# Reading a nanobody interface on a plant phosphatase

The starting design is a nanobody set against a protein-serine/threonine phosphatase from a flowering plant. Every structure and binding outcome here is a computational prediction, not a measurement.

Target: MCVEGLDDAAGTLAFGDHENDRRDGAAMERVCENNFVPFIRSGEWSDIGGRDYMEDAHVCISDLAKNFGSNSVDDEVISFYGVFDGHNGKDAAHYVRDNLPRVIVEDADFPLELEKVVKRSFVQTDSKFAEKFSHHKGLCSGTTALTAMIFGRSLLVANAGDCRAVLSRRGTAIEMSKDHRPCCMNERKRVESLGGYVDDGYLNGQLAVTRALGDWHLEVMKGTGRAGGGGAGGGPLSAEPELKMVTLSKDDEFLIIGSDGVWDSFSSQNAV

Starting nanobody: EVQLVESGGGLVQAGGSLRLSCVASGITSNLFLMAWYRQPPGNERDWVATIIGKITLYADSVKGRFTVSRDNAKNTLYLQMNSLEPEDTATYYCWDLMNNIWGQGTLVTVSS

Folding the sequences together gives this model.
């Protein structure tokens, strides 16, 4: 069952010893079965005013390779989940939702070297978005991206932005991602080393995140516009994700992934 | 700061029912993301159930018998436990994941 959010997309995965932990109907094996269900943030929970929920997107793909027409039957099944928190319009979030999984699958090294594949696929999807929207007002949109991939007993999380993934392991919350905000010391150092600045918690006074896909109207932040061969993607606003991989066991109870609206709503409700 | 106080535990015969309460206090508690865990005597703490907004998740061992719910007006998290078995004997704790706050626990004893 999927539950759609009013402001934000979020999802959970429960891990357990289900008879349904197998994907092909074979004998019971301990395979992580996902119950990725995005949150719907009801009006009761959004009493501080709504965000533009039409800019958020999510995706659930139980067999990534098969979903895009792969003929290989020997490949390990890879599940893919994504949350994309858009800003300045819906075009970037929807484009990334629809295309990032394909870019990953179509990479020549997929499913080998999966960490490298995912890392460059974020950057490549960002570039392809710019090409697609080069003459469209949607080019000014951007999105964060957090993806979770499950294959065998491995969980790989890739994050660009301020979405967050938290894994519950025997009553301990394990951060599977770090928010990419201007207040984060490592991000601030990276931004400043590339000529960016942080002003009142904003990257160059304009964005609340230091990593995202899209936002190609922000040429200085994306590091574009240098004549004669400046490298692409070298600016303070990076599309490059940060990755974390863990091995799942019976101790892992659930994974929560969500956009900043979900996590910030907990903080905002402190004023009630 | 958030404080959590569980109540409603006690002695019950197998097949019986109990409802546990977890009352949250403090300006930061909103009960949006809460969980129930239990610690059987001499054993490690086990996950029981989680509530996230309108979504509920249950451990396989309690699915169909336990129901987690929330009453925001009373700032209270509930665990309705039906068809109790001796194996459900444990100290039950509520957990506020966002603030990483645990309650003190309430003991449930299920006699055969």
């Amino acid at each position: 069952m999927c539950v759609e959010g009013l402001d934000d997309a979020a999802g959970t995965l429960a891990f357990g010893d289900h008879e349904n932990d197998r994907r092909d109907g074979a004998a019971m094996e301990r395979v992580c079965e996902n119950n990725f269900v995005p949150f719907i943030r009801s009006g009761e929970w959004s009493d501080i005013g709504g965000r533009d929920y039409m800019e958020d997107a999510h995706v659930c793909i139980s067999d990534l390779a098969k979903n895009f027409g792969s003929n290989s039957v020997d490949d390990e099944v890879i599940s893919f989940y994504g949350v994309f928190d858009g800003h300045n319009g819906k075009d970037a979030a929807h484009y990334v939702r629809d295309n990032l999984p394909r870019v990953i699958v179509e990479d020549a090294d997929f499913p080998l070297e999966l960490e490298k594949v995912v890392k460059r696929s974020f950057v490549q999807t960002d570039s392809k978005f710019a090409e697609k929207f080069s003459h469209h007002k949607g080019l000014c949109s951007g999105t964060t991206a957090l993806t979770a991939m499950i294959f065998g007993r491995s969980l790989l999380v890739a994050n660009a932005g301020d979405c967050r993934a938290v894994l519950s392991r025997r009553g301990t919350a394990i951060e599977m991602s770090k928010d990419h905000r201007p207040c984060c010391m490592n991000e601030r150092k990276r931004v400043e080393s590339l000529g960016g600045y942080v002003d009142d918690g904003y990257l160059n006074g304009q964005l609340a995140v230091t990593r995202a896909l899209g936002d190609w109207h922000l040429e200085v932040m994306k590091g574009t516009g240098r004549a004669g061969g400046g490298g692409a993607g070298g600016g303070p606003l990076s599309a490059e994700p940060e990755l974390k991989m863990v091995t799942l066991s019976k101790d892992d109870e659930f994974l929560i992934i969500g956009s900043d609206g979900v996590w910030d709503s907990f903080s905002s409700q402190n004023a009630v | 700061e958030v404080q959590l106080v569980e109540s409603g535990g006690g002695l019950v015969q197998a097949g019986g029912s109990l409802r546990l309460s977890c009352v949250a206090s403090g300006i930061t508690s909103n009960l949006f993301l809460m969980a129930w865990y239990r610690q059987p005597p001499g054993n490690e703490r086990d996950w029981v159930a989680t509530i996230i907004g309108k979504i509920t998740l249950y451990a396989d061992s309690v699915k169909g018998r336990f129901t987690v719910s929330r009453d925001n007006a009373k700032n209270t998290l509930y665990l309705q436990m039906n068809s109790l078995e001796p194996e459900d004997t444990a100290t039950y704790y509520c957990w506020d994941l966002m603030n990483n706050i645990w309650g003190q626990g309430t003991l449930v004893t299920v006699s055969s």

Numbering runs sequentially along each chain, without an antibody scheme.

The nanobody's CDR1 and CDR2 rest on a hydrophobic stretch of the target that includes F39, F254, I256 and F266. CDR3 reaches the target's G171 to A173, F254, W263 and F266. The framework also takes part: its Y37 hydrogen-bonds to target S168 and E253, and its E44 forms a salt bridge with target R170.

All substitutions are in the nanobody. Each design is built from, and compared with, the baseline, meaning the best design so far.

## 1. I55K

Q: I55, in CDR2, packs against target V37 and F39. Does I55K help, hurt or make no difference?

A: It is predicted to help, and joins the baseline. Lysine keeps the V37 contact but loses F39, while nanobody N30 leaves target F266. Fewer contacts do not explain a gain, though this position may suit a polar side chain that can face water.

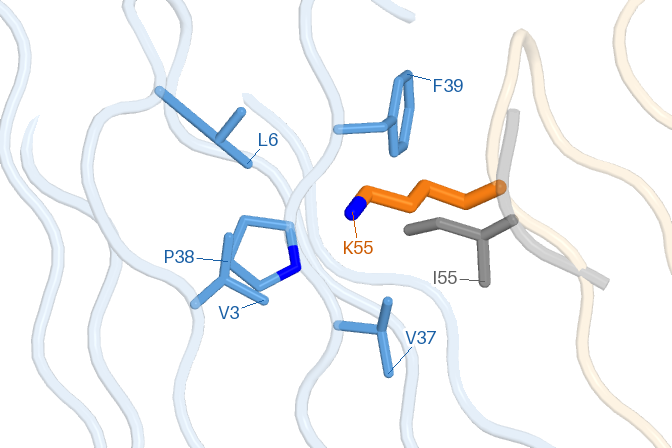
I55K near target V37, P38 and F39, with the old side chain gray, the new one orange and target residues blue. Only one of the repeated predictions is pictured each time, with dashes for its possible hydrogen bonds; the text goes by what most predictions agree on, which may be fewer bonds.

## 2. L33S and T50I

Q: L33 in CDR1 touches target I256, and T50 in CDR2 touches target F254. How do L33S and T50I together affect the bound state?

A: The predicted complex is greatly destabilised, and the baseline stands. No reliable pose emerges. Serine may strip away hydrophobic packing, or isoleucine may crowd F254, but the two effects cannot be separated.

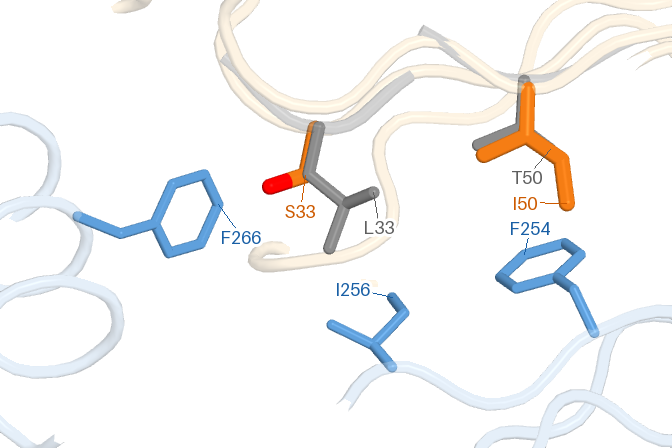
L33S and T50I, laid onto the earlier pose, with target F254, I256 and F266.

## 3. I27F

Q: I27, in CDR1, lies against target V272. Does I27F make a weaker binder?

A: No, predicted binding is about equivalent, and I27 stays. Phenylalanine finds no lasting partner, which suggests the V272 contact contributes little.

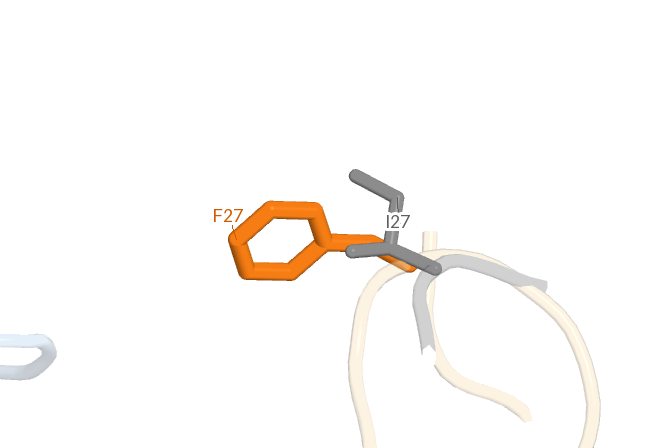
I27F, with the old binder laid onto the new pose and no target residue near enough to draw.

## 4. L97N

Q: L97, in CDR3, packs against target A173 and F254. Should we worry about L97N?

A: Yes, binding is predicted to worsen sharply, so L97 stays. The design cannot be placed on the target with confidence. Asparagine is close to leucine in size, but its amide needs hydrogen-bond partners, which these nonpolar side chains probably cannot supply.

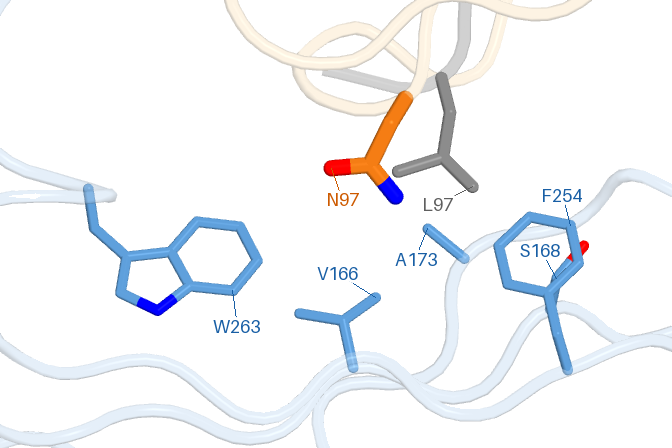
L97N with target V166, A173, F254 and W263.

## 5. L33I

Q: L33 rests on I256, in a target strand. Should L33I be avoided?

A: No, it boosts predicted binding and is carried forward. Isoleucine keeps I256 and also reaches W263 in a target helix. Nanobody F32 gains target V262, while nanobody L57 loses target A14. The two isomers have the same size, so the likely advantage is a shape that bridges strand and helix.

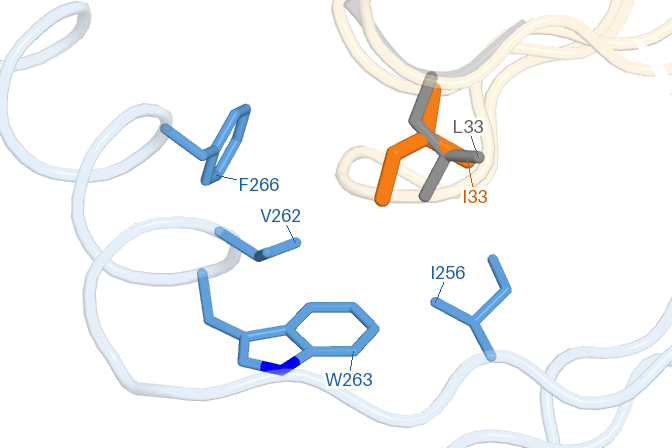
L33I with target I256, V262, W263 and F266.

## 6. K55S and Y58A

Q: In CDR2, K55 now only grazes target T12, and Y58 has no steady partner. Would passing over K55S with Y58A mean missing a better binder?

A: Yes, the pair is predicted to bind better, and both enter the baseline. Neither new residue holds a target contact, but nanobody L57, between them, regains target A14. Smaller neighbours may let it settle, although neither substitution can be credited alone.

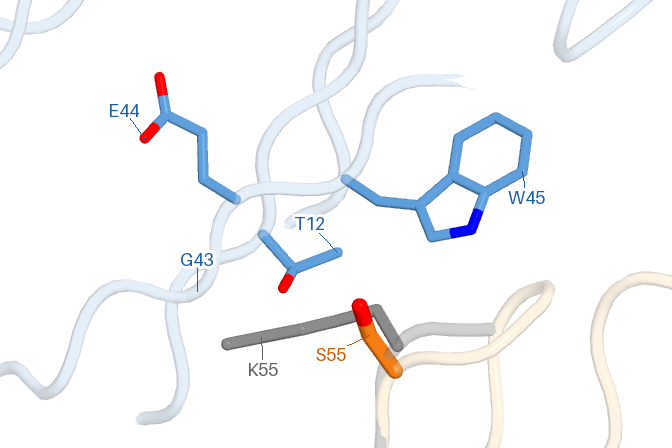
K55S with target T12, G43, E44 and W45.

## 7. F32L and N99R

Q: F32 in CDR1 touches target V262, and N99 in CDR3 touches target F266. Are F32L and N99R together helpful, harmful or neutral?

A: They are about neutral in the prediction, and neither is kept. The pose shifts, with L32 touching both V262 and F266 and R99 making no steady contact. The F266 packing passes from one loop to the other, so gain and loss may cancel.

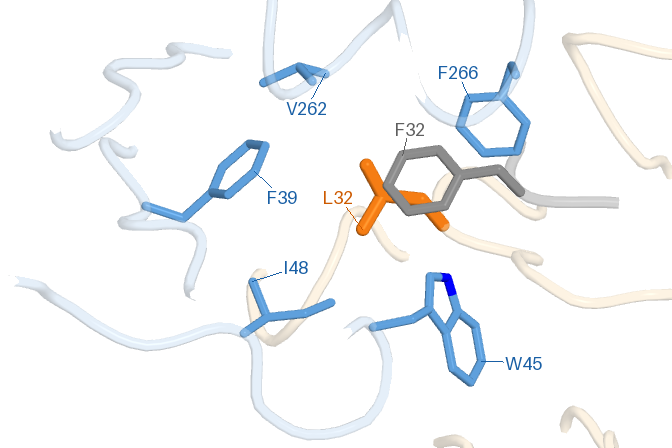
F32L with target F39, W45, V262 and F266.

## 8. I33V

Q: I33 spans target I256 and W263. What does I33V do to the bound state?

A: It destabilises the modelled complex, so I33 remains. Valine keeps I256 but loses W263, and the pose shifts. It branches like isoleucine but is one carbon shorter, which suggests that reach matters as well as shape.

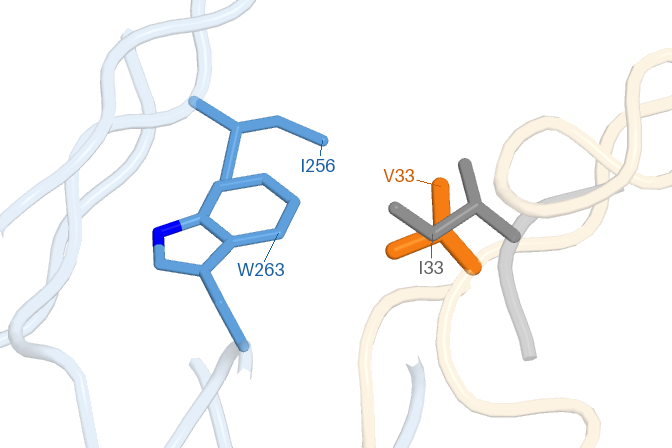
I33V with target I256 and W263.

## 9. T28S

Q: T28, in CDR1, has no steady target contact in this baseline. Does T28S weaken binding?

A: No, predicted binding is much the same, and T28 stays. Serine also remains free of the target, so the lost methyl group probably matters little. Nanobody F32 picks up target F266 without clear benefit.

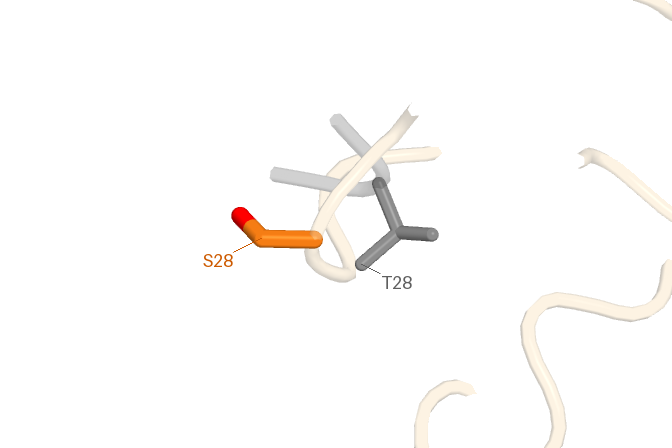
T28S, with the old binder laid onto the new pose and no target residue within drawing range.

## 10. I33P and G53L

Q: I33 packs against target I256 and W263, while G53 in CDR2 has no steady partner. Is there reason to worry about I33P with G53L?

A: Yes, predicted binding falls steeply, and both are discarded. In a shifted pose, P33 keeps I256 but trades W263 for F266, which nanobody L53 and F32 also touch. More packing on F266 does not rescue the design. Introducing proline or removing glycine could each strain a loop backbone.

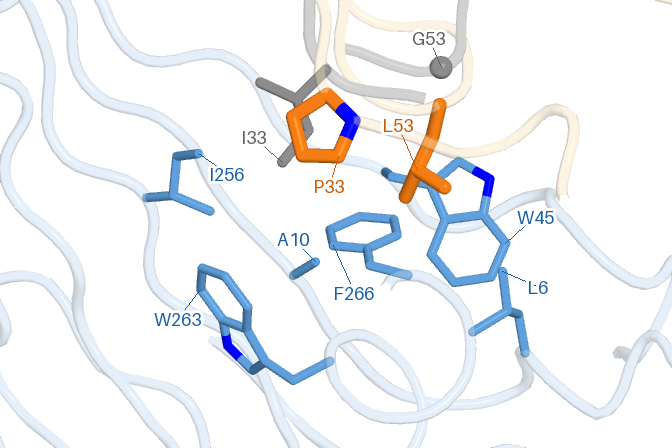
I33P and G53L with target W45, I256, W263 and F266.

## 11. I33R and G53R

Q: Again I33 bridges target I256 and W263, and G53 has no lasting contact. Should I33R with G53R be avoided?

A: Yes, predicted binding drops greatly, and the baseline holds. The pose moves. R33 touches W263 and hydrogen-bonds to the target backbone at V262, and R53 bonds to the backbone at G261. However, position 33 loses I256, and nanobody I52 loses target T12. The new bonds probably cannot repay the lost packing and the cost of bringing two long, charged side chains onto a nonpolar surface.

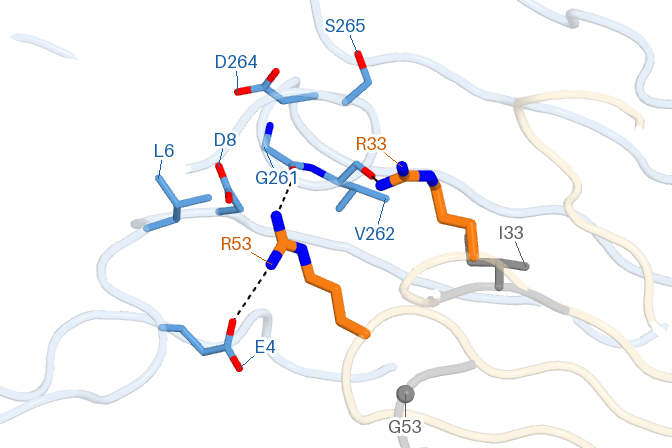
I33R and G53R with target D8, G261, V262 and D264.

## 12. F32K and T50F

Q: F32 sits on target V262, and T50 on target F254. Would leaving out F32K with T50F cost us a better binder?

A: No, predicted binding declines sharply, and neither is adopted. As the pose shifts, K32 swaps its packing for a hydrogen bond to the target backbone at G261, and F50 spreads over target T12, F254 and I256. The charge at 32, the bulk at 50, or both may be responsible.

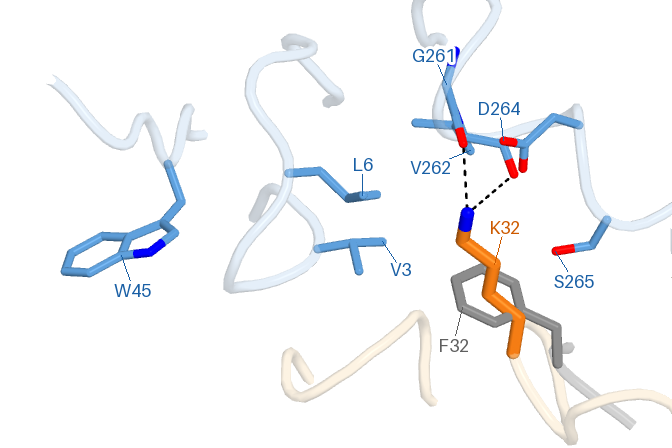
F32K with target W45, G261, V262 and D264.

## 13. S29D

Q: S29, in CDR1, has no steady target partner. Does S29D help, hurt or leave things level?

A: Predicted binding stays about level, and S29 is retained. Aspartate only brushes target S267, so its charge probably remains in water at the rim of the interface.

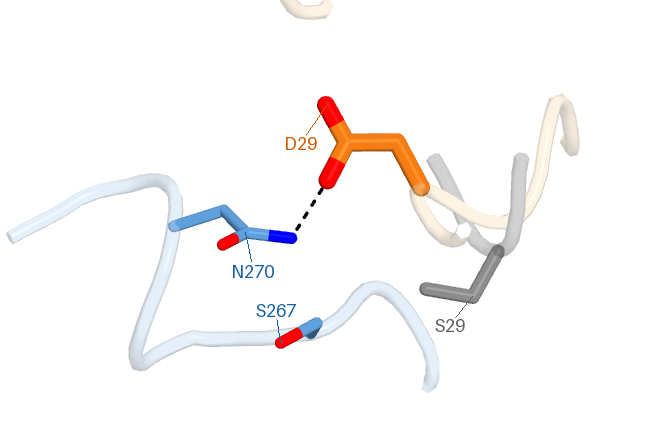
S29D with target S267 and N270, the old binder laid onto the new pose.

## 14. I52V

Q: I52, in CDR2, packs against target T12 and I256. How does I52V affect the bound state?

A: It stabilises the predicted complex and joins the baseline. The pose shifts, and valine keeps both contacts while adding target F39, which nanobody S55 now touches too. A shorter hydrophobic side chain may let the loop sit closer.

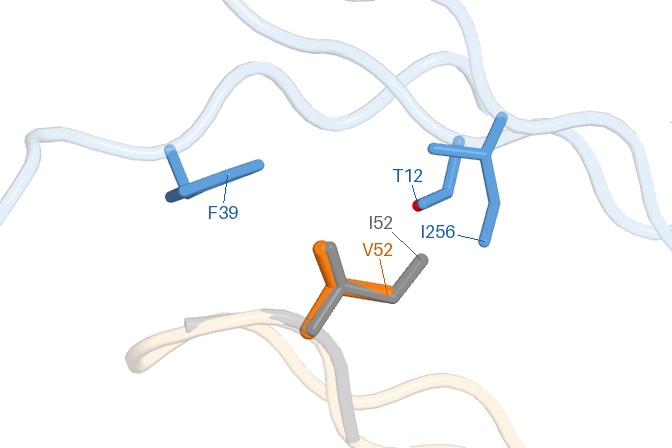
I52V with target T12, F39 and I256, the old binder laid onto the new pose.

## 15. T28S

Q: T28 still lacks a steady partner now that V52 is in place. Does T28S weaken this baseline?

A: No, the two are predicted to be about equivalent, and T28 stays. S28 makes no lasting contact either. The pose shifts, with nanobody D60 touching and hydrogen-bonding to target H18 while nanobody S55 leaves target F39. These changes may offset each other.

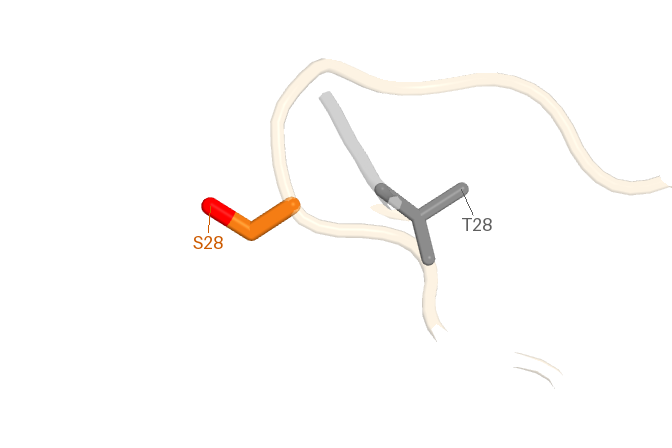
T28S in the V52 background, with the old binder laid onto the new pose and no target residue near enough to draw.

## What this target wants

The best design is design 14, which carries L33I, I52V, I55S and Y58A. It is predicted to bind far better than the start, with a confidently modelled interface.

Final nanobody: EVQLVESGGGLVQAGGSLRLSCVASGITSNLFIMAWYRQPPGNERDWVATIVGKSTLAADSVKGRFTVSRDNAKNTLYLQMNSLEPEDTATYYCWDLMNNIWGQGTLVTVSS

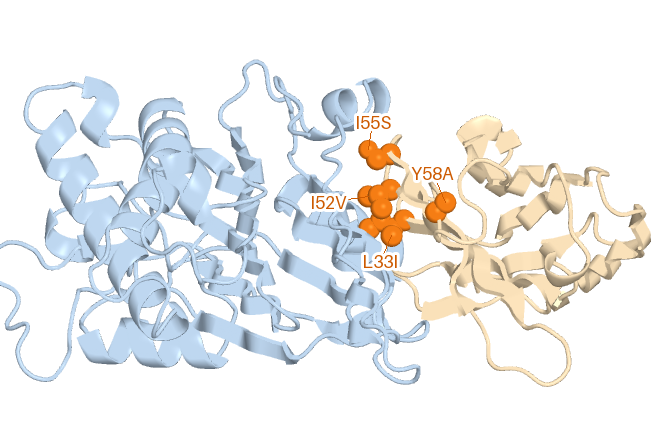
The final complex, with the target pale blue, the nanobody pale orange and the side chains that differ from the start as orange spheres.

The predictions favor closely fitted hydrophobic side chains over the target's F39, F254, I256 and W263. Nanobody position 33 does best with isoleucine, bridging I256 and W263. Position 52 prefers valine against T12, F39 and I256, and position 97 favors leucine over asparagine against A173 and F254. Position 32 appears to suit a nonpolar residue. Small residues at 55 and 58 do well as a pair, and the conservative or peripheral changes tried at 27 to 29 make little difference.

The nanobody's Y37, E44, W47, W95, M98 and W102 supply further modelled contacts, including the hydrogen bonds to target S168 and E253 and the salt bridge to target R170. None is varied here, so their importance is untested.

The predictions argue against shortening position 33 or making 97 polar. Serine, proline or arginine at 33, lysine at 32, and larger residues at 50 or 53 also call for caution, though each fares badly only as part of a pair. Extra contacts are no guarantee of better predicted binding, especially when they come at the cost of the hydrophobic fit.